Replacements in a nanobody against a Pseudomonas GTP-binding protein

Target, a GTP-binding protein from Pseudomonas: MFSSWTWQQTATLNIERLRGWLQVLPSDVFRVKGLVVLAQSSSAHWLQHVGSRSQFLPATDEAMVNVSRLVFIARRGFDGWDALERGLQACKITEDERT

Starting nanobody, numbered sequentially along the chain: QVQLQESGGGLVQPGGSLRLSCAASGSDTVLDEMGWYRQAPGKQRELVAAIDVGQSANYADSVKGRFTISRDNAKNTVYLQMNSLKPEDTAVYYCTAIDFDAPKLYWGQGTQVTVSS

Predicted starting complex, target first:
Amino acid sequence: MFSSWTWQQTATLNIERLRGWLQVLPSDVFRVKGLVVLAQSSSAHWLQHVGSRSQFLPATDEAMVNVSRLVFIARRGFDGWDALERGLQACKITEDERT
Amino acid sequence: QVQLQESGGGLVQPGGSLRLSCAASGSDTVLDEMGWYRQAPGKQRELVAAIDVGQSANYADSVKGRFTISRDNAKNTVYLQMNSLKPEDTAVYYCTAIDFDAPKLYWGQGTQVTVSS
């Protein structure tokens, strides 16, 4: 049995910070999946992260954009969700990056 | 393959109510997100409401306070309660579902909602 946590926000993420953060997730987090809105892209991207591998694929339907959504799958009893949320907040673009 | 079947559309007077339903078949797991988009003639398709497996909902500003989305995870079914309907709500309403594992966005065939005197 696994623990899971869903995060969704009207938020645009910096892809380089998100990629870097995914590489340093706790080992108890087995998988991350979702749909993310990325800076400097006209489309959202599907995200799959398993082990050390992250895949971003452009989503082809623009009607979906404006809400970033992630599902985290971890071992049963994982209690690090607050730290994960703080790391995600750090992946959000700043006002200076918004153009 | 996941298939989505909408029901509950129709003709209603301004101020009236309708309830849309959409059942997903062909998936043996709970879909990560279910929702509703709409498209009026000559306009782009727009998100109306979406709800994740944890029952967290998101709404377009134009429908907040009037529409309520809900889902039954056991039945893979999503509902849209539409109250205080206005002529500008006239559109084809499409059920959607997201499977992040596929990954894929699924669309229903659409159901017409017409709000007119």
């Amino acid at each position: 049995m696994f623990s899971s946590w869903t995060w969704q926000q009207t938020a645009t993420l910096n892809i380089e910070r998100l990629r870097g953060w995914l590489q340093v997730l706790p080992s108890d987090v087995f998988r991350v999946k979702g749909l993310v809105v990325l800076a400097q892209s006209s489309s959202a991207h599907w995200l799959q992260h398993v082990g050390s591998r992250s895949q971003f694929l452009p989503a082809t339907d623009e009607a979906m954009v404006n809400v970033s959504r992630l599902v985290f799958i971890a071992r049963r009893g994982f209690d690090g969700w607050d730290a994960l949320e703080r790391g995600l907040q750090a992946c959000k673009i700043t006002e200076d990056e918004r153009t | 393959q996941v298939q989505l079947q909408e029901s509950g559309g129709g003709l209603v007077q301004p101020g009236g109510s309708l309830r849309l339903s959409c059942a997903a078949s062909g998936s043996d797991t709970v879909l990560d997100e279910m929702g509703w988009y709409r498209q009026a003639p000559g306009k782009q398709r727009e998100l109306v409401a979406a709800i994740d497996v944890g029952q967290s909902a998101n709404y377009a500003d134009s429908v907040k306070g009037r529409f309520t989305i809900s889902r039954d995870n056991a039945k893979n079914t999503v509902y849209l309660q539409m109250n205080s309907l206005k002529p500008e709500d006239t559109a084809v309403y499409y059920c959607t579902a997201i499977d992040f594992d596929a990954p894929k966005l699924y669309w229903g065939q659409g159901t017409q909602v017409t709000v007119s005197s």

The target–binder complexes described here are computer models, so every binding outcome is a prediction rather than a measurement.

1. What does Asp32→Phe/Ser56→His do to the starting nanobody? Predicted affinity decreases sharply, and the starting design remains the running best. Asp32 in CDR1 originally forms a salt bridge with the target's Lys33, while Ser56 in CDR2 only grazes the target's Gln8. The variant has no reliable modeled placement, but losing the charge pair is a plausible cause.

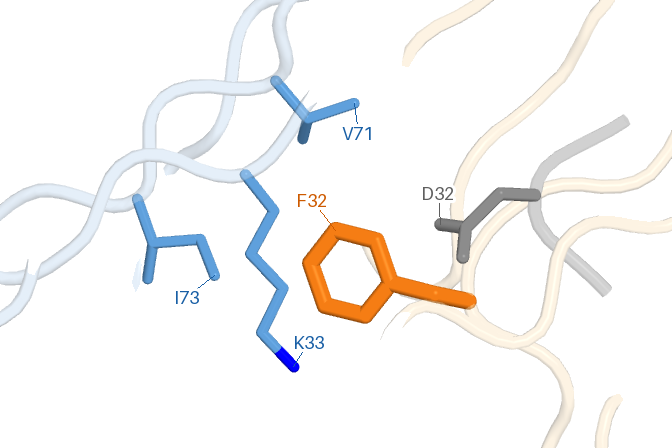
Asp32→Phe near the target's Lys33, Val71 and Ile73, with old side chains gray, new ones orange and target residues blue in all close-ups. Dashes in these pictures mark polar contacts in a single prediction; only those that persist from model to model count as bonds in the text.

2. How does Ile98→Val/Lys104→Asn fare in CDR3? There is a large decrease in predicted affinity. Ile98 rests against the target's Trp46, Met64 and Arg69, whereas Lys104 hardly reaches Trp46. Valine, one carbon shorter, may underfill this site, although the new complex is too uncertain to show it.

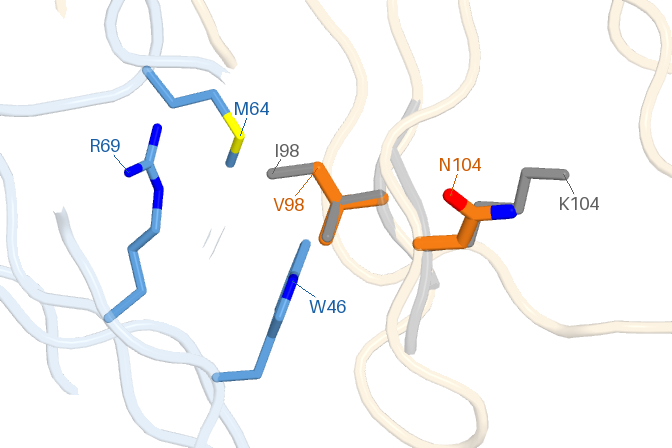
Ile98→Val/Lys104→Asn overlaid on the earlier pose, with the target's Trp46, Met64 and Arg69.

3. What follows from Asn58→Trp/Leu105→Ile? Predicted affinity increases, and this design becomes the running best. In CDR2, asparagine only skims the target's Gln8 and Val67, but tryptophan's broad ring lies against both, probably burying more surface. In CDR3, Ile105 keeps leucine's contact with the target's Trp46 and trades Asp61 and Met64 for Glu62. Either replacement could supply the gain.

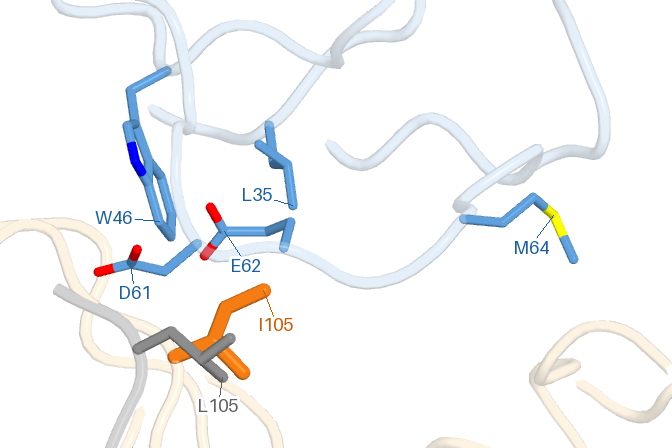
Leu105→Ile among the target's Leu35, Trp46, Asp61, Glu62 and Met64.

4. What happens with Glu33→Gln/Ile105→Lys? Predicted affinity decreases steeply. The binder's Glu33, in CDR1, gives up a salt bridge with the target's Arg69 for hydrogen bonds to Arg69 and Gln8. Lys105 pairs with the target's Glu62, but leaves Trp46 and brings positive charge close to Arg69. Together, the replacements appear to make that arginine's surroundings less favorable.

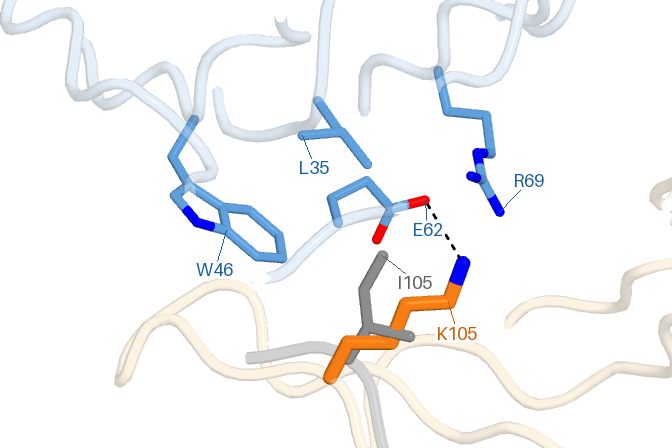
Ile105→Lys with the target's Leu35, Trp46, Glu62 and Arg69.

5. Does Ile98→Leu/Pro103→Met make a difference? Predicted affinity is essentially unchanged, so the running best stays. Leu98 meets the target's Trp46 more loosely than isoleucine does. Met103 keeps proline's contact with Trp46, adds a backbone hydrogen bond to it, and extends to the target's Gln48 and Leu57. A gain at one position may offset a loss at the other.

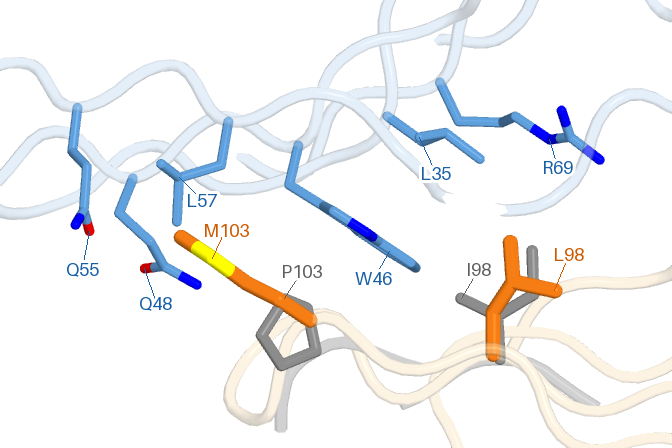
Ile98→Leu/Pro103→Met with the target's Leu35, Trp46, Gln48, Gln55, Leu57 and Arg69.

6. What comes of Ile98→Gln/Lys104→Phe? The design shows a large decrease in predicted affinity and has no dependable bound position. In the running best, Ile98 leans on the target's Trp46, which Lys104 only brushes. A polar amide may suit that aromatic surface poorly, though the effect of Phe104 cannot be separated out.

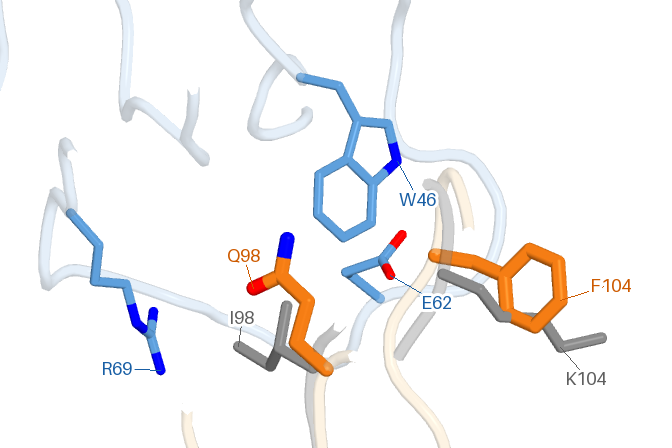
Ile98→Gln/Lys104→Phe overlaid on the earlier pose, beside the target's Trp46, Glu62 and Arg69.

7. How does the nanobody respond to Asp52→Glu/Asp101→Trp? Its predicted affinity decreases greatly. Asp52 in CDR2 hydrogen-bonds to the target's Thr6, and Asp101 in CDR3 forms salt bridges with the target's Arg31 and Lys33. The variant's contacts are uncertain, but a bulky, neutral tryptophan cannot balance those positive charges.

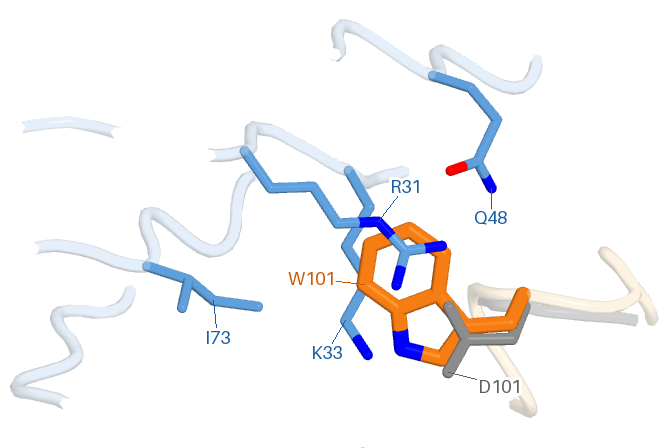
Asp101→Trp overlaid on the earlier pose, with the target's Arg31, Lys33, Gln48 and Ile73.

8. What is the effect of Asp52→Leu/Trp58→Leu? Predicted affinity holds about level, and neither replacement is kept. Leu52 loses the hydrogen bond to the target's Thr6 but nestles against Thr6, Gln8 and Arg69. Leu58 covers the target's Gln8 and Val67, as tryptophan does. Nonpolar contact therefore seems an acceptable substitute for the bond, and position 58 may not require a ring.

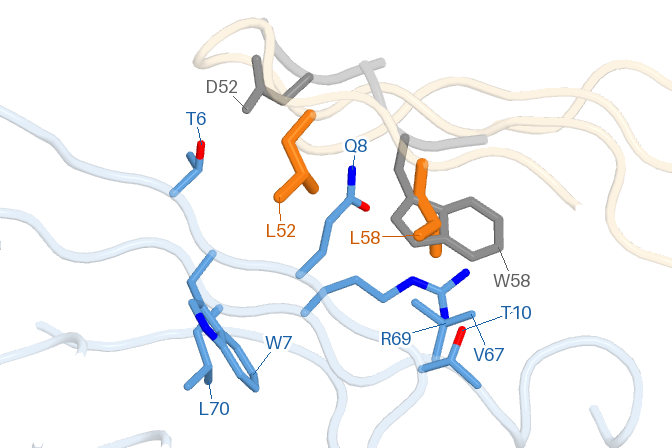
Asp52→Leu/Trp58→Leu with the target's Thr6, Trp7, Gln8, Thr10, Val67, Arg69 and Leu70.

9. Where does Glu33→Tyr/Asp101→Glu lead? It brings a large decrease in predicted affinity, with no trustworthy model of the complex. Tyrosine removes the charge that pairs with the target's Arg69. Glu101 retains the charge that serves the target's Arg31 and Lys33, but carries it on a longer side chain. Lost charge, altered reach or both could be responsible.

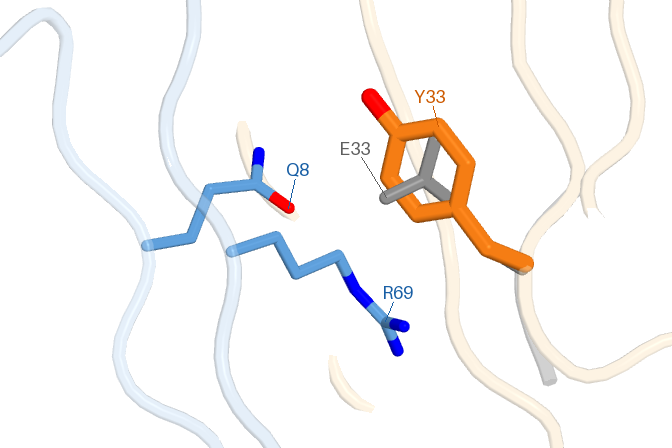
Glu33→Tyr beside the target's Gln8 and Arg69.

10. What about Asp32→Ser/Asp52→Glu? Predicted affinity decreases. Ser32 makes no lasting contact in place of the salt bridge to the target's Lys33, and the binder's Asp101 also loses its bridge to the target's Arg31. Glu52 preserves the hydrogen bond to the target's Thr6, so weaker charge pairing is the likelier explanation.

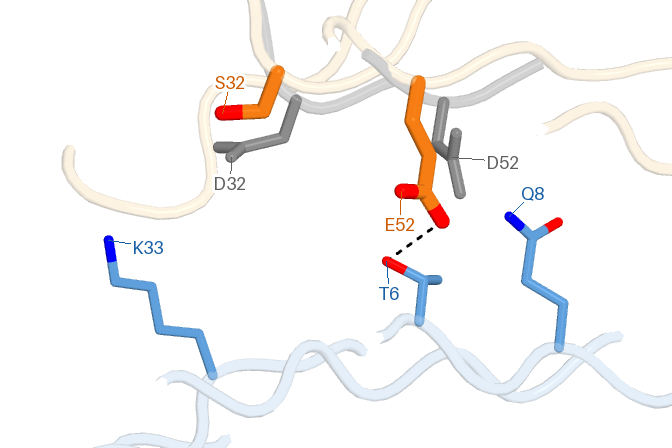
Asp32→Ser/Asp52→Glu with the target's Thr6, Gln8 and Lys33.

11. What results from Ser56→Gln/Ile105→Ala? An increase in predicted affinity makes this the running best. Where serine only grazes the target's Gln8, the longer Gln56 lies against Thr6 and hydrogen-bonds to its backbone. Ala105 still touches the target's Trp46 and exchanges Glu62 for Met64. The binder's Ile98 and Pro103 gain contact with the target's Met64 and Leu57, respectively, although Trp58 leaves Val67. The new bond may help, as may a smaller residue that lets CDR3 settle.

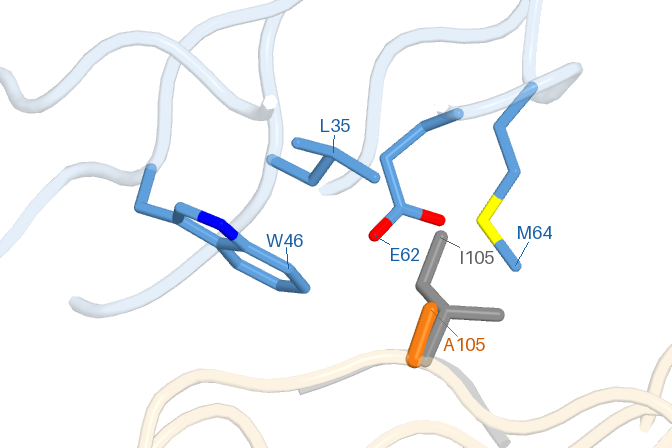
Ile105→Ala among the target's Leu35, Trp46, Glu62 and Met64.

12. How does Ala50→Leu/Ile98→Lys compare? Predicted affinity decreases drastically, and the binder's placement becomes uncertain. Ala50 in CDR2 is only just within reach of the target's Gln8, while Ile98 fits against the target's Trp46, Met64 and Arg69. Lysine would put a positive charge into a partly nonpolar site beside an arginine, which makes it the stronger suspect.

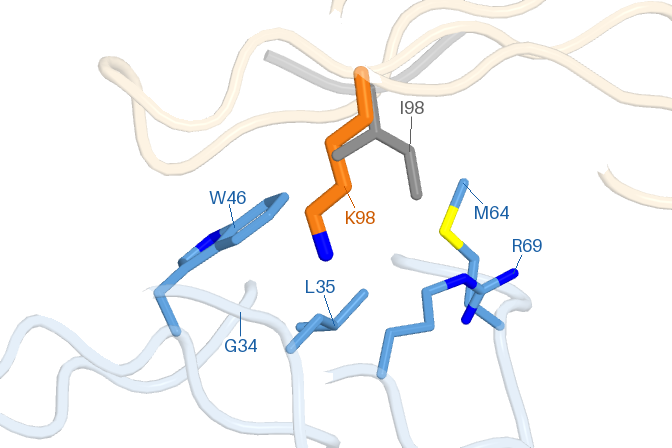
Ile98→Lys overlaid on the earlier pose, with the target's Gly34, Leu35, Trp46, Met64 and Arg69.

13. What does Ala50→Leu/Pro103→Ser do? The outcome is a decrease in predicted affinity. Leu50 reaches the target's Arg69, but the binder's Ile98 loses contact with that arginine and framework Tyr37 loses its hydrogen bond to it. Ser103 gains a backbone hydrogen bond to the target's Trp46 while giving up Leu57. Serine may offer too little nonpolar surface compared with proline or methionine.

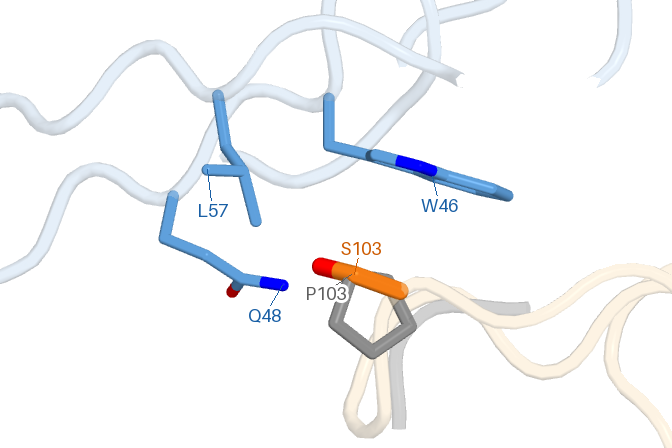
Pro103→Ser beside the target's Trp46, Gln48 and Leu57.

14. What happens when Ile98→Lys/Pro103→Ser are combined? Predicted affinity decreases by a wide margin. Lys98 touches the target's Leu35 and Trp46 but loses Met64 and Arg69, and Ser103 again misses Leu57. The binder's Tyr37 and Ala105 also part from Met64. Both designs with Lys98 suffer large predicted losses, which suggests that the site disfavors this charge.

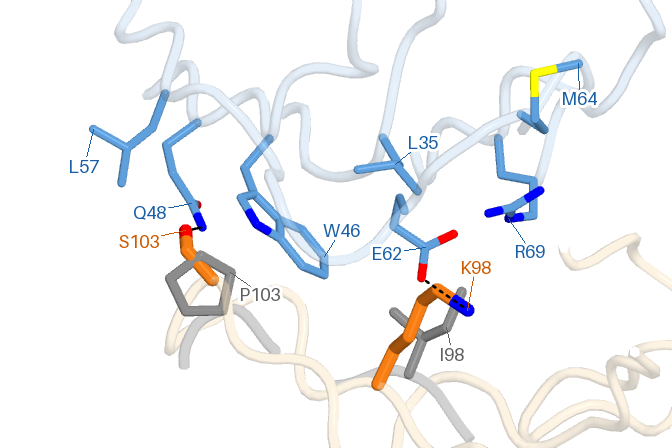
Ile98→Lys/Pro103→Ser with the target's Leu35, Trp46, Gln48, Leu57, Glu62, Met64 and Arg69.

15. How does Glu33→Gln/Gln56→Met turn out? Relative to the running best, predicted affinity decreases. Gln33 again replaces the salt bridge to the target's Arg69 with hydrogen bonds to Arg69 and Gln8. Met56 lacks glutamine's amide and loses its hold on the target's Thr6. Each replacement gives up a specific polar interaction, so both may contribute.

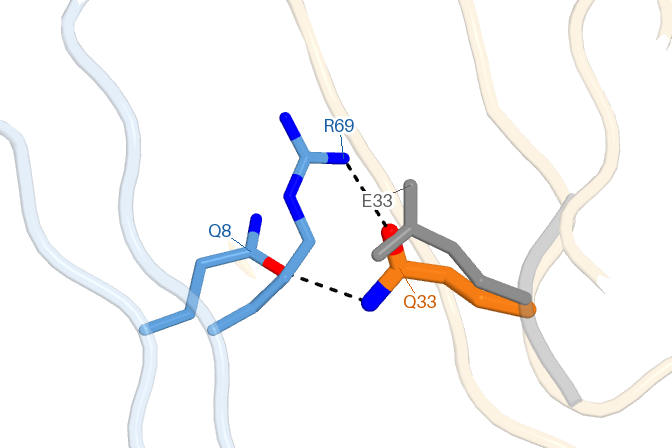
Glu33→Gln beside the target's Gln8 and Arg69.

16. What is the result of Ala50→Ser/Thr96→Asp? Here predicted affinity decreases. Ser50 gains a hydrogen bond to the target's Gln8. At the base of CDR3, however, Asp96 loses threonine's contact with the target's Met64 and scarcely reaches Arg69. The binder's Tyr37 and Ala105 also leave Met64, and Pro103 leaves the target's Leu57. The lost nonpolar contact probably outweighs the new bond.

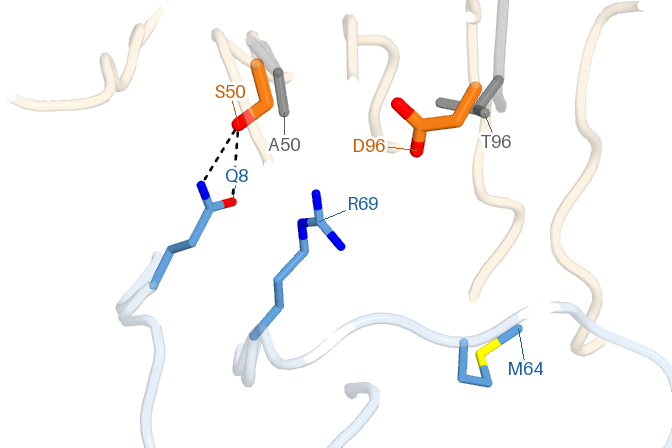
Ala50→Ser/Thr96→Asp with the target's Gln8, Met64 and Arg69.

17. What does Lys104→Glu/Ala105→Leu bring? It brings a decrease in predicted affinity. Glu104, like lysine, only brushes the target's Trp46. Leu105 keeps Trp46 but loses the target's Met64, as does the binder's Ile98, while the binder's Glu33 and Phe100 sit less snugly against the target's Arg69. Leucine's bulk may shift CDR3, though the charge reversal could also matter.

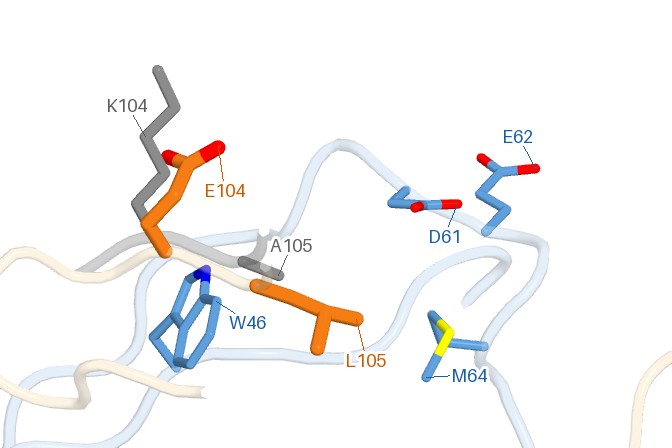
Lys104→Glu/Ala105→Leu with the target's Trp46, Asp61, Glu62 and Met64.

18. How does Ala50→Leu/Asp52→Ala perform? Predicted affinity increases, giving a new running best. Leu50 rests against the target's Arg69, and Ala52 swaps the hydrogen bond to the target's Thr6 for nonpolar contact. The binder's Trp58 regains the target's Val67 and Asp101 draws against Lys33, although Tyr37 loses its bond to Arg69 and Ile98 leaves Met64. Leu50 also appears in designs 12 and 13, so any benefit seems to depend on the accompanying replacement.

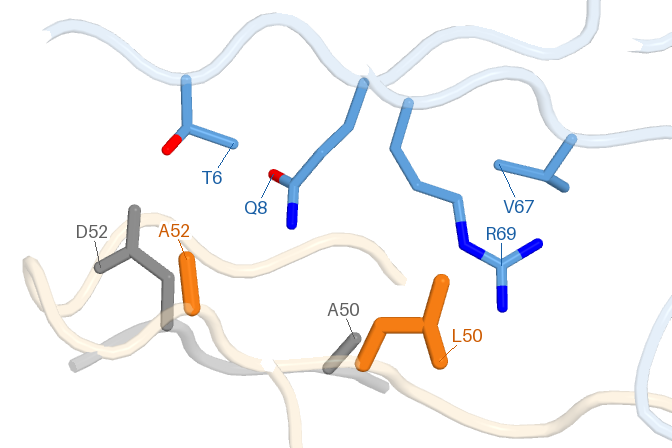
Ala50→Leu/Asp52→Ala with the target's Thr6, Gln8, Val67 and Arg69.

19. What follows from Asp32→Ile/Trp58→Glu? The decrease in predicted affinity is large, and no convincing bound arrangement emerges. Isoleucine cannot keep the salt bridge with the target's Lys33, and glutamate puts a charge where tryptophan covers the target's Gln8 and Val67. Either change could be costly.

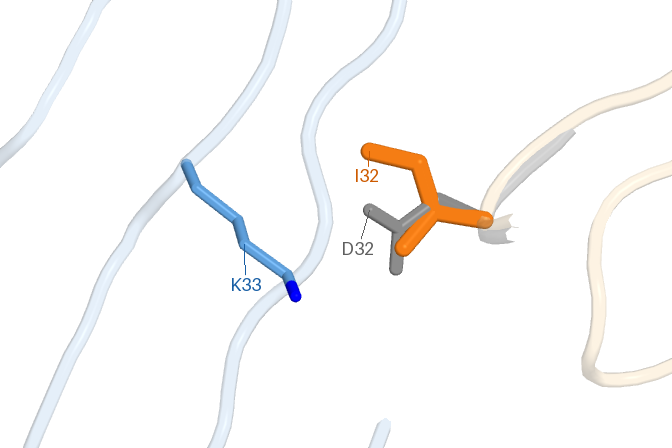
Asp32→Ile overlaid on the earlier pose, beside the target's Lys33.

The best design overall is design 18. It differs from the start by Ala50→Leu/Asp52→Ala/Ser56→Gln/Asn58→Trp/Leu105→Ala, has much higher predicted affinity, and forms a confidently modeled interface.

Final nanobody: QVQLQESGGGLVQPGGSLRLSCAASGSDTVLDEMGWYRQAPGKQRELVALIAVGQQAWYADSVKGRFTISRDNAKNTVYLQMNSLKPEDTAVYYCTAIDFDAPKAYWGQGTQVTVSS

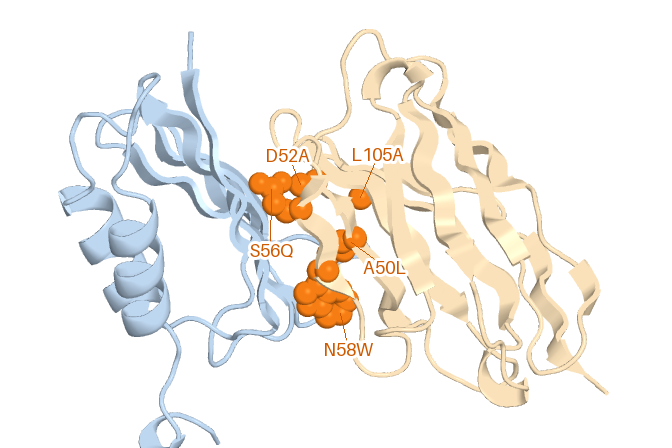
The whole final complex, with the target pale blue, the binder pale orange and side chains that differ from the start shown as orange spheres.

What does this target want from a binder? Because the replacements come in pairs, individual preferences are inferences. The predictions favor keeping the binder's acidic residues opposite the target's basic ones: Asp32 with Lys33, Glu33 with Arg69, and Asp101 with Arg31 and Lys33. Every design that alters one of them loses predicted affinity.

Around the target's Trp46, the predictions favor nonpolar CDR3 side chains: isoleucine at 98, proline at 103 and a small alanine at 105, with Leu98 and Met103 tolerated together. The binder's Phe100, never replaced, spans the target's Lys33, Gly34, Trp46 and Val71 and makes a backbone hydrogen bond to Gln48. In CDR2, the favored combination is Leu50 against the target's Arg69, Ala52 and Gln56 against Thr6, and a large hydrophobic residue at 58 over Gln8 and Val67.

The predictions argue against shorter, polar or positive side chains at binder position 98, serine at 103, and added charges at 58, 96 or 105. A new hydrogen bond does not appear to repay the loss of a salt bridge or of close nonpolar contact.